Side-chain replacements in a minibinder against a bacterial sigma-24 factor

The site on this bacterial ECF subfamily RNA polymerase sigma-24 factor poses a mixed chemical problem. Its helices present aromatic and aliphatic side chains alongside several carboxylates, so a binder meets nonpolar surface that gains from burial next to charges that are costly to remove from water. All structures and binding effects described here are computed, not measured.

Target sequence: MRPFEEVVARHGATVLRVCRAVVGPVDAEDAWSETFLSALRAYPDLPEDANVEAWLVTIAHRRAVDLGRARSRRAVPTDALPERADARADPADRDPDLWEAVQRLPDKQRHAVAYHHLAGLPFTEIAVILGNSPAAARRAAADGIKTLRTSYGKDETA

Starting binder, 76 residues: MRIEIVYPGAEGPDGRRRQASLRIYRNEREKPVELPIPSDASDAYRERARRFGEEMAKYETRRYGRPFPVYEIEED

Structure prediction before any mutation:
């Protein structure tokens, strides 16, 4: 089993992008930290052949749902406003127009896009996370990409 | 054996991040492992770094059977 810091080094950037897509830039680092804190506590019990990235995204999804419920109760969404540029991020991570378009997606589409296109998960695993079918997860991701191409003009090529 | 939570000082114009990191010292002869922790500019980033350092210390202590004291370091 790899040391936990290698899990963070290998997957941390991807998990941060997923968190940012799901909860927005204001809460992304909080969701990241809670994800890896939960992962660290559970890591000794993780099977050696587990898909570590799918496991991390499952934890991140749970943290994101919990944060989303808390924010909905407050009714003060701040993630609709552009954040200041994050100079330490990759160039794609610094594109506030793209991140804003992602934030406008419906939850199922936003999650499916994030988990498939940012984390590289197959739709069978995304369906387990979202509680739907692989066909529904694929359709949600496709619809999300179509919306992004229309509103942002970005090519969906990987 | 120890964990240092390292807080950055002033950020330079070269784009260095204002995020904390952990330094994990597992033995006397190896370089520490560095683990950056994403953070915002708020006071909350220090609390997140402390919680991460405490959980990492628990994890490393179980792996090595020895305590990993946690120290907070301010760097310029």
């Amino acid at each position: 089993m790899r040391p936990f810091e290698e899990v963070v080094a290998r997957h941390g950037a991807t998990v941060l992008r997923v968190c940012r897509a799901v909860v927005g830039p204001v809460d992304a680092e909080d969701a990241w930290s809670e994800t890896f804190l939960s992962a660290l506590r559970a890591y000794p019990d993780l099977p050696e052949d587990a898909n570590v990235e799918a496991w991390l995204v499952t934890i991140a999804h749970r943290r994101a749902v919990d944060l989303g419920r808390a924010r909905s109760r407050r009714a003060v969404p701040t993630d609709a406003l552009p954040e200041r540029a994050d100079a330490r991020a990759d160039p794609a991570d610094r594109d506030p127009d793209l991140w804003e378009a992602v934030q406008r997606l419906p939850d199922k589409q936003r999650h499916a896009v994030a988990y498939h296109h940012l984390a590289g998960l197959p739709f069978t695993e995304i369906a387990v996370i979202l509680g739907n079918s692989p066909a529904a997860a694929r359709r949600a991701a496709a619809d999300g990409i179509k919306t992004l191409r229309t509103s942002y003009g970005k090519d969906e090529t990987a | 054996m120890r964990i240092e939570i390292v807080y950055p000082g002033a950020e330079g114009p070269d784009g260095r991040r204002r995020q904390a990191s952990l330094r994990i010292y597992r033995n006397e002869r190896e370089k520490p492992v560095e683990l950056p922790i994403p953070s915002d500019a708020s006071d909350a980033y220090r609390e997140r770094a402390r919680r991460f350092g405490e959980e990492m210390a628990k994890y490393e202590t179980r792996r090595y059977g020895r305590p990993f004291p946690v120290y907070e370091i301010e760097e310029d």

Residues belong to the binder unless identified as the target's. In the starting design, a helix lays F52, E55, M56 and Y59 across target F4, F36, L37 and L40, while V33 and L35 on a strand meet target E5 and V8. R26, R48 and R51 form salt bridges with target E5, D30 and E34, respectively. Each trial is built on and compared with the reference, the best design so far, and its replacements are carried forward only if it ranks higher.

Trial 1 combines R26P, L35S, E55M and E60A, and ranks far lower than the starting design. The variant cannot be placed reliably on the target, so its contacts are unknown. The replacements remove the charges that pair with target E5 and R41, along with the leucine resting on target V8. These losses plausibly outweigh any relief from removing the E60 carboxylate near target E5.

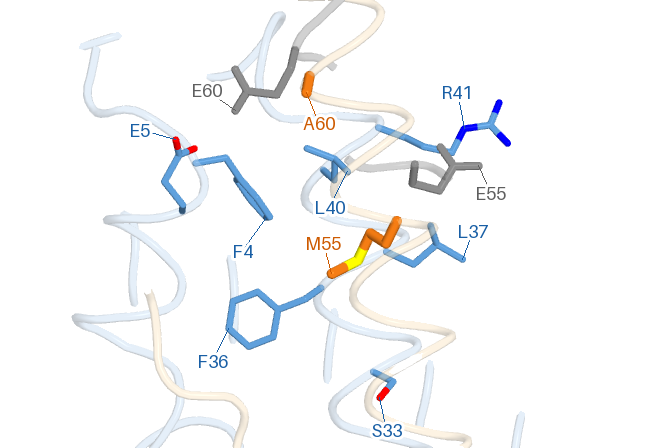
E55M and E60A near target F4, E5, L37, L40 and R41, with old side chains in gray, new ones in orange and target residues in blue. Only one of the repeated predictions is pictured each time, with dashes for its possible hydrogen bonds; the text counts only contacts that most of the models share.

Trial 2 makes the single replacement S39V, which ranks higher and gives a new reference. The loop serine grazes target E29, whereas the valine grazes target S33. A branched, nonpolar side chain may restrict the loop usefully, but such light contacts do not explain the gain.

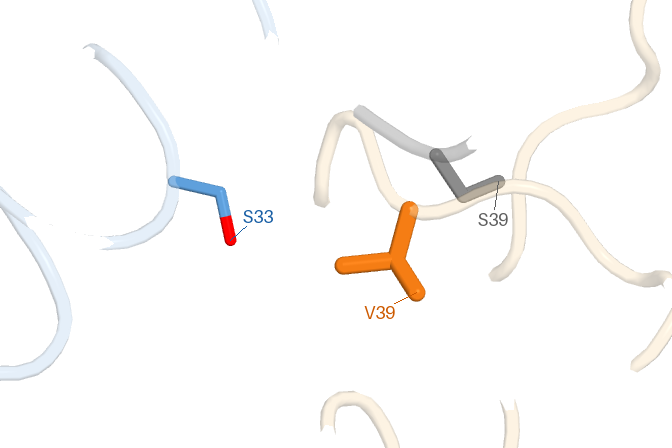
S39V beside target S33, with the old binder superimposed on the new pose.

In trial 3, L35F, D40S and F52M leave the ranking about unchanged. F35 lies against target F4 and E5 instead of V8, and S40 brushes target D30. Methionine at 52 preserves the packing on target F36 and L37, though not on S33. Elsewhere, R48 and R62 lose salt bridges to target E34 and D45, so gains and losses may cancel.

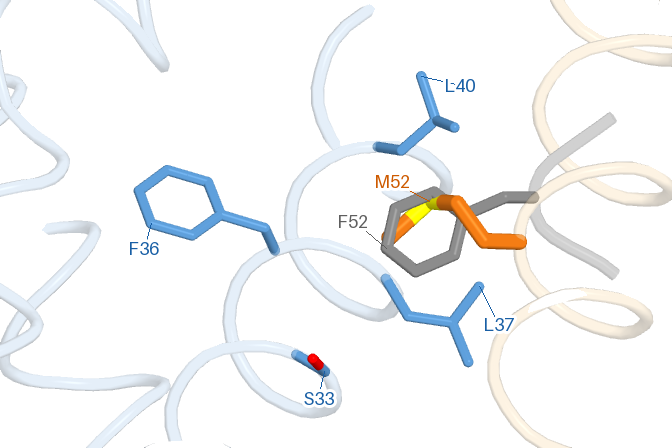
F52M with target S33, F36, L37 and L40.

Trial 4 introduces G12Y, L35F, D40S and R51H, and the predicted effect is strongly positive. This design becomes the reference. The binder shifts, with F35 spanning target E5, V8 and A9, S40 lightly meeting target E29 and D30, and Y12 making no lasting contact. H51 gives up the arginine's salt bridge to target E34 and most of its contact with target L37, but also ends a like-charge approach to target R41.

In the new position, I24 reaches target E5, R26 pairs with target E6 and P38 meets target L16, while E55 leaves target L40 and R41. Because L35F and D40S also occur in the neutral third trial, the gain seems to depend on the combination, and no single replacement can be credited.

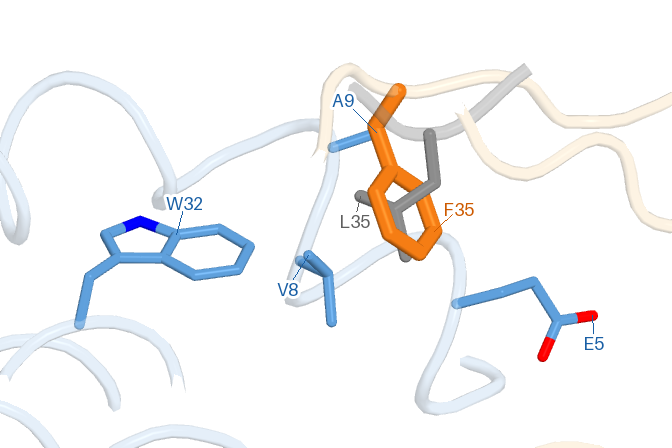
L35F with target E5, V8, A9 and W32, with the old binder superimposed on the new pose.

Trial 5 tests D14S, which is predicted to be tolerated without improving on the reference. Neither side chain at this loop position engages the target steadily, consistent with the charge mattering little.

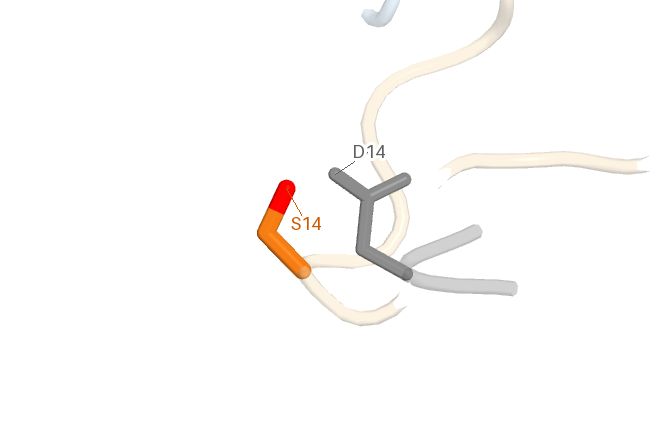
D14S, with no target residue close enough to be drawn.

With G9L, Y25W and S42P, trial 6 ranks far lower. None of these positions holds a contact with the target before or after, yet the binder moves. It gains backbone hydrogen bonds to target D30 and S33, but loses the I24 and F35 contacts with target E5 and A9, respectively, and the R26 bridge to target E6. The cause is probably indirect, since replacing glycine, enlarging a strand residue or adding proline can each alter the binder's own shape.

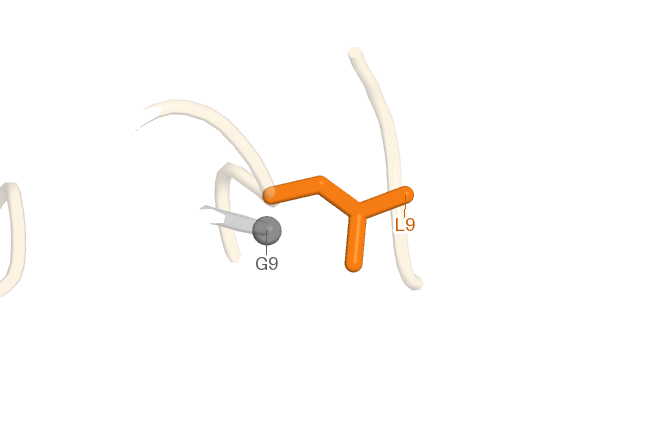
G9L in an overlay of the old binder on the new pose, with no target residue in range.

Trial 7 brings together E11H, M56H, E60S and R63S, and is predicted to destabilize the complex severely. In the reference, M56 packs against target F4 and E5, while R63 covers target P3 and pairs with target E5. In the variant, H56 sits at target W32 and hydrogen bonds to target S33, S60 skims target E29, and S63 is out of contact, as position 11 is throughout. Y59 also loses its hydrogen bond to the backbone of target F4. The helix appears to have slipped from its seat near the target's N terminus.

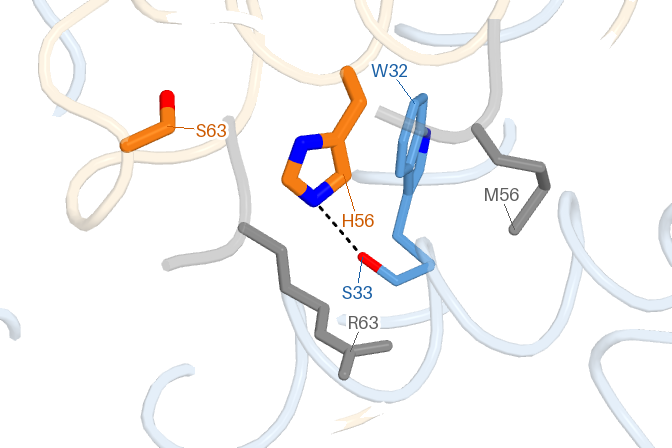
M56H and R63S with target W32 and S33, with the old binder superimposed on the new pose.

Trial 8 carries P36A, I37V, S42P and F52L, and ranks level with the reference. Positions 36 and 37 remain in slight contact with target W32. Leucine at 52 keeps target W32 and L37 but loses F36, while S40 gains a hydrogen bond to target E29. An aromatic ring at 52 thus seems dispensable in this setting. P42 again makes no steady contact, and its tolerance here points toward G9L or Y25W as the problem in trial 6.

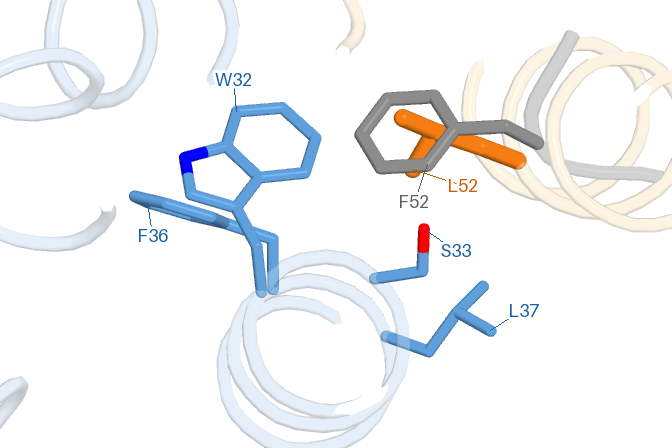
F52L with target W32, S33, F36 and L37.

For A49G, in trial 9, the predicted effect is negative. Neither residue has a steady target contact, so the interface offers no explanation. Glycine favors helix formation much less than alanine does, and may loosen the helix that presents R48 and F52.

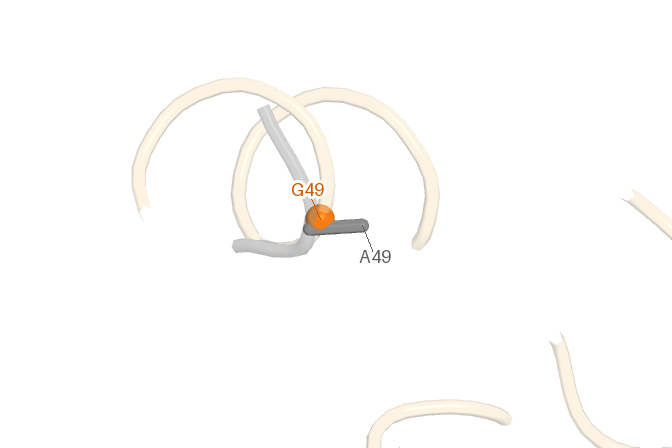
A49G, with no target residue near enough to show.

Trial 10 applies I24Q, P38T, A41S and R48K, a set predicted to be very damaging. P38 fits against target L16, E29 and W32, whereas threonine only grazes target S33. Q24 retains little contact with target E5, K48 pairs with target E34 instead of D30, and position 41 stays off the interface. The binder shifts, separating R26, F35 and F52 from target E6, A9 and W32, respectively. New helix contacts with target R41 and Y43 apparently do not compensate.

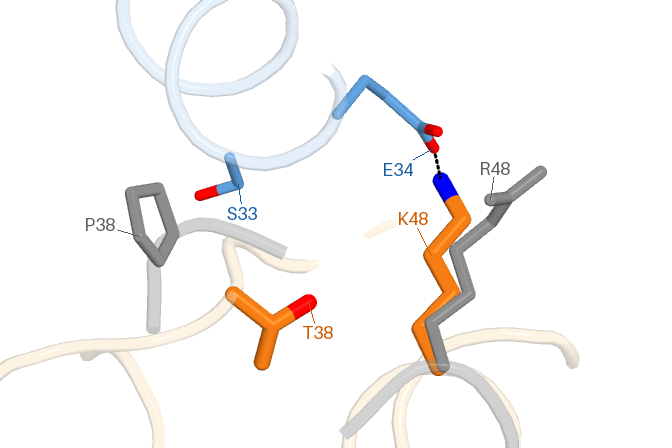
P38T and R48K with target S33 and E34, with the old binder superimposed on the new pose.

In trial 11, V33H, A41W and E60M rank far below the reference. H33 extends the valine's contact with target E5 to E6, and W41 brushes target E29 and A85. M60 replaces a like-charge approach to target E5 with packing, and Y64 gains a hydrogen bond to that glutamate as F35 loses touch with it. These mostly benign changes do not account for the result, although histidine is a poorer strand former than valine.

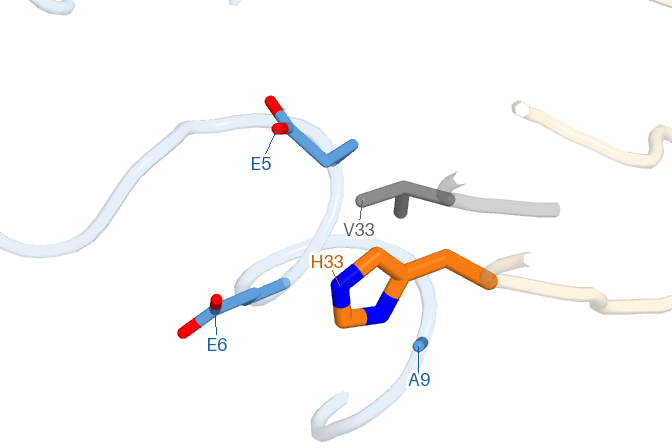
V33H with target E5, E6 and A9.

Trial 12 combines R48Y, F52M, E60R and R63L, and the predicted effect is strongly negative. No dependable binding geometry emerges. Methionine at 52 is tolerated in trial 3, which makes the other replacements likelier causes. In particular, losing R48 and R63 removes salt bridges to target D30 and E5 from opposite ends of the helix.

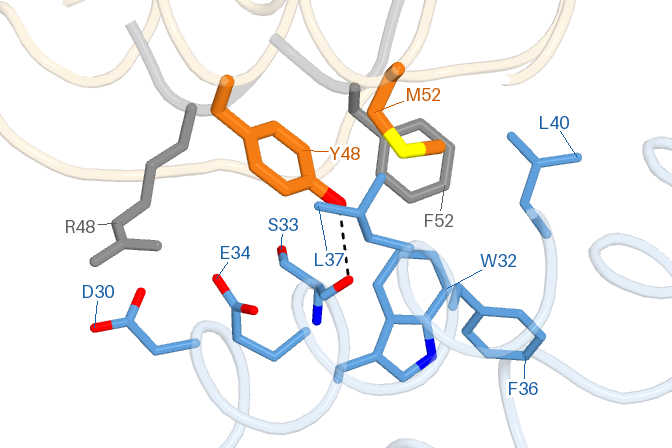
F52M and R48Y with target D30, W32, E34, F36 and L37.

Trial 13 introduces Q19P, A41R and E60V, which together are predicted to be advantageous and are carried into a new reference. Loop positions 19 and 41 have no steady target contact before or after. V60 lightly touches target E5, where E60 places a like charge, and Y64 now packs against and hydrogen bonds to target E5 as F35 leaves it. Relief of repulsion may contribute, but it is not isolated here, and the other sets that remove E60 rank far lower, including trial 11 with the same Y64 hydrogen bond.

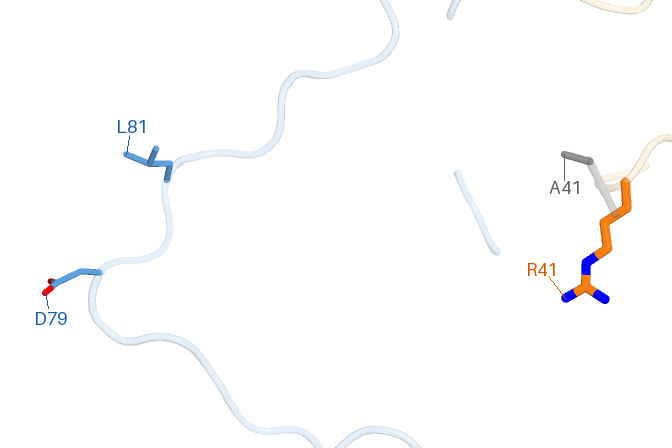
A41R with target D79 and L81.

D14Q, in trial 14, makes no appreciable difference to the ranking. Glutamine, like aspartate and serine at this position, forms no persistent contact with the target.

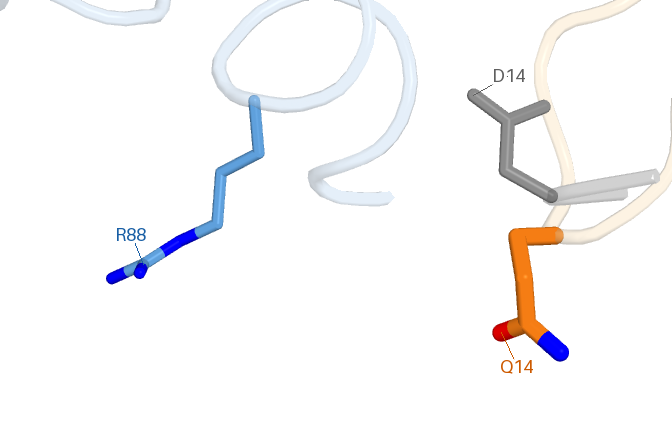
D14Q with target R88.

Trial 15 tests R16L, F52I and Y64W, and is predicted to destabilize the complex greatly. Where F52 covers target W32, F36 and L37, isoleucine reaches only L37. Its branching close to the backbone may suit this helical position less well than the shape of leucine. W64 lacks the tyrosine hydroxyl and loses the hydrogen bond to target E5, and R26 loses its bridges to target E5 and E6. Position 16 merely trades faint contacts with target R88, A89 and D90 for one with target D86.

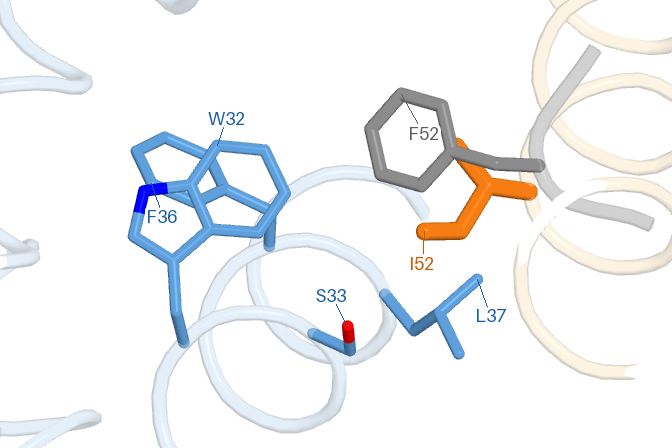
F52I with target W32, S33, F36 and L37.

Trial 16 makes the replacement P38N and ranks about the same, so the reference stands. Asparagine fits against target L16, E29 and W32 as proline does, suggesting that the ring itself is not required. Elsewhere, M56 gains contact with target L40 and F35 loses contact with target W32.

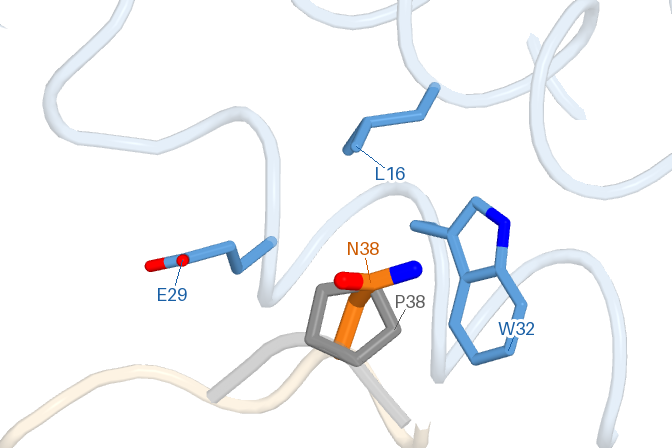
P38N with target L16, E29 and W32.

In trial 17, R48H, H51Y and F52E are predicted to be highly damaging. The variant's placement is too uncertain to assign contacts. Glutamate at 52 would bring a charge against nonpolar target W32, F36 and L37, and the shorter, mostly neutral H48 is unlikely to sustain the bridge to target D30. Either could matter more than the change at 51, which only skims target L37 in the reference.

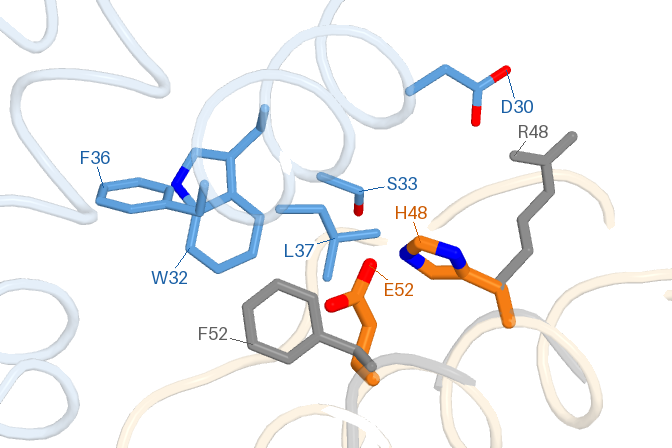
F52E and R48H, overlaid on the reference pose, with target D30, W32, F36 and L37.

Trial 18 combines V33K, V39R and F52S, and ranks far lower. Again, no reliable arrangement of the complex is found. Serine is probably too small and polar to cover target W32, F36 and L37. Although V33 lies against target E5 and E6 and V39 near target E29, positive charges at these positions do not rescue the design, and their separate effects are unknown.

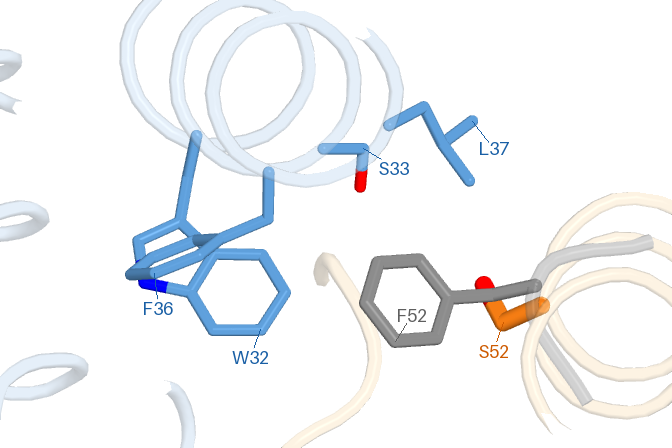
F52S, overlaid on the reference pose, with target W32, S33, F36 and L37.

The best design overall comes from trial 13 and carries G12Y, Q19P, L35F, S39V, D40S, A41R, R51H and E60V. It ranks far higher than the start, and its interface is predicted with confidence.

Final sequence: MRIEIVYPGAEYPDGRRRPASLRIYRNEREKPVEFPIPVSRSDAYRERARHFGEEMAKYVTRRYGRPFPVYEIEED

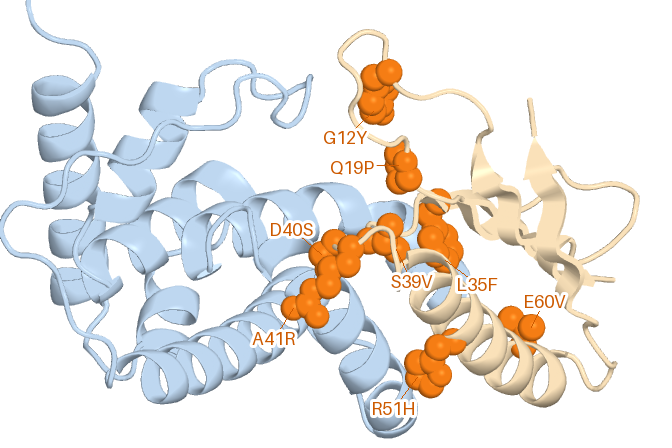
The whole final complex, with the target in pale blue, the binder in pale orange and side chains that differ from the start as orange spheres.

The predictions favor a binder with a nonpolar center and polar partners for the surrounding acids. Position 52 is best served by a sizable hydrophobic side chain against target W32, F36 and L37: phenylalanine is retained, and leucine and methionine each occur in a tolerated set. M56 and Y59 cover target F4, with the tyrosine also hydrogen bonding to its backbone. F35 lies on target V8, A9 and W32, and either proline or asparagine at 38 fits against target L16, E29 and W32. Around this center, the favored design pairs R26 with target E5 and E6 and R48 with target D30, adds hydrogen bonds from S40 and Y64, and has uncharged residues at 40 and 60, near target carboxylates.

The predictions disfavor glycine at helix position 49. With less certainty, because the replacements come in groups, they also disfavor charged, small polar or beta-branched residues at 52, loss of the arginines at 26, 48 and 63, and replacement of V33, M56 or Y64 beside target E5.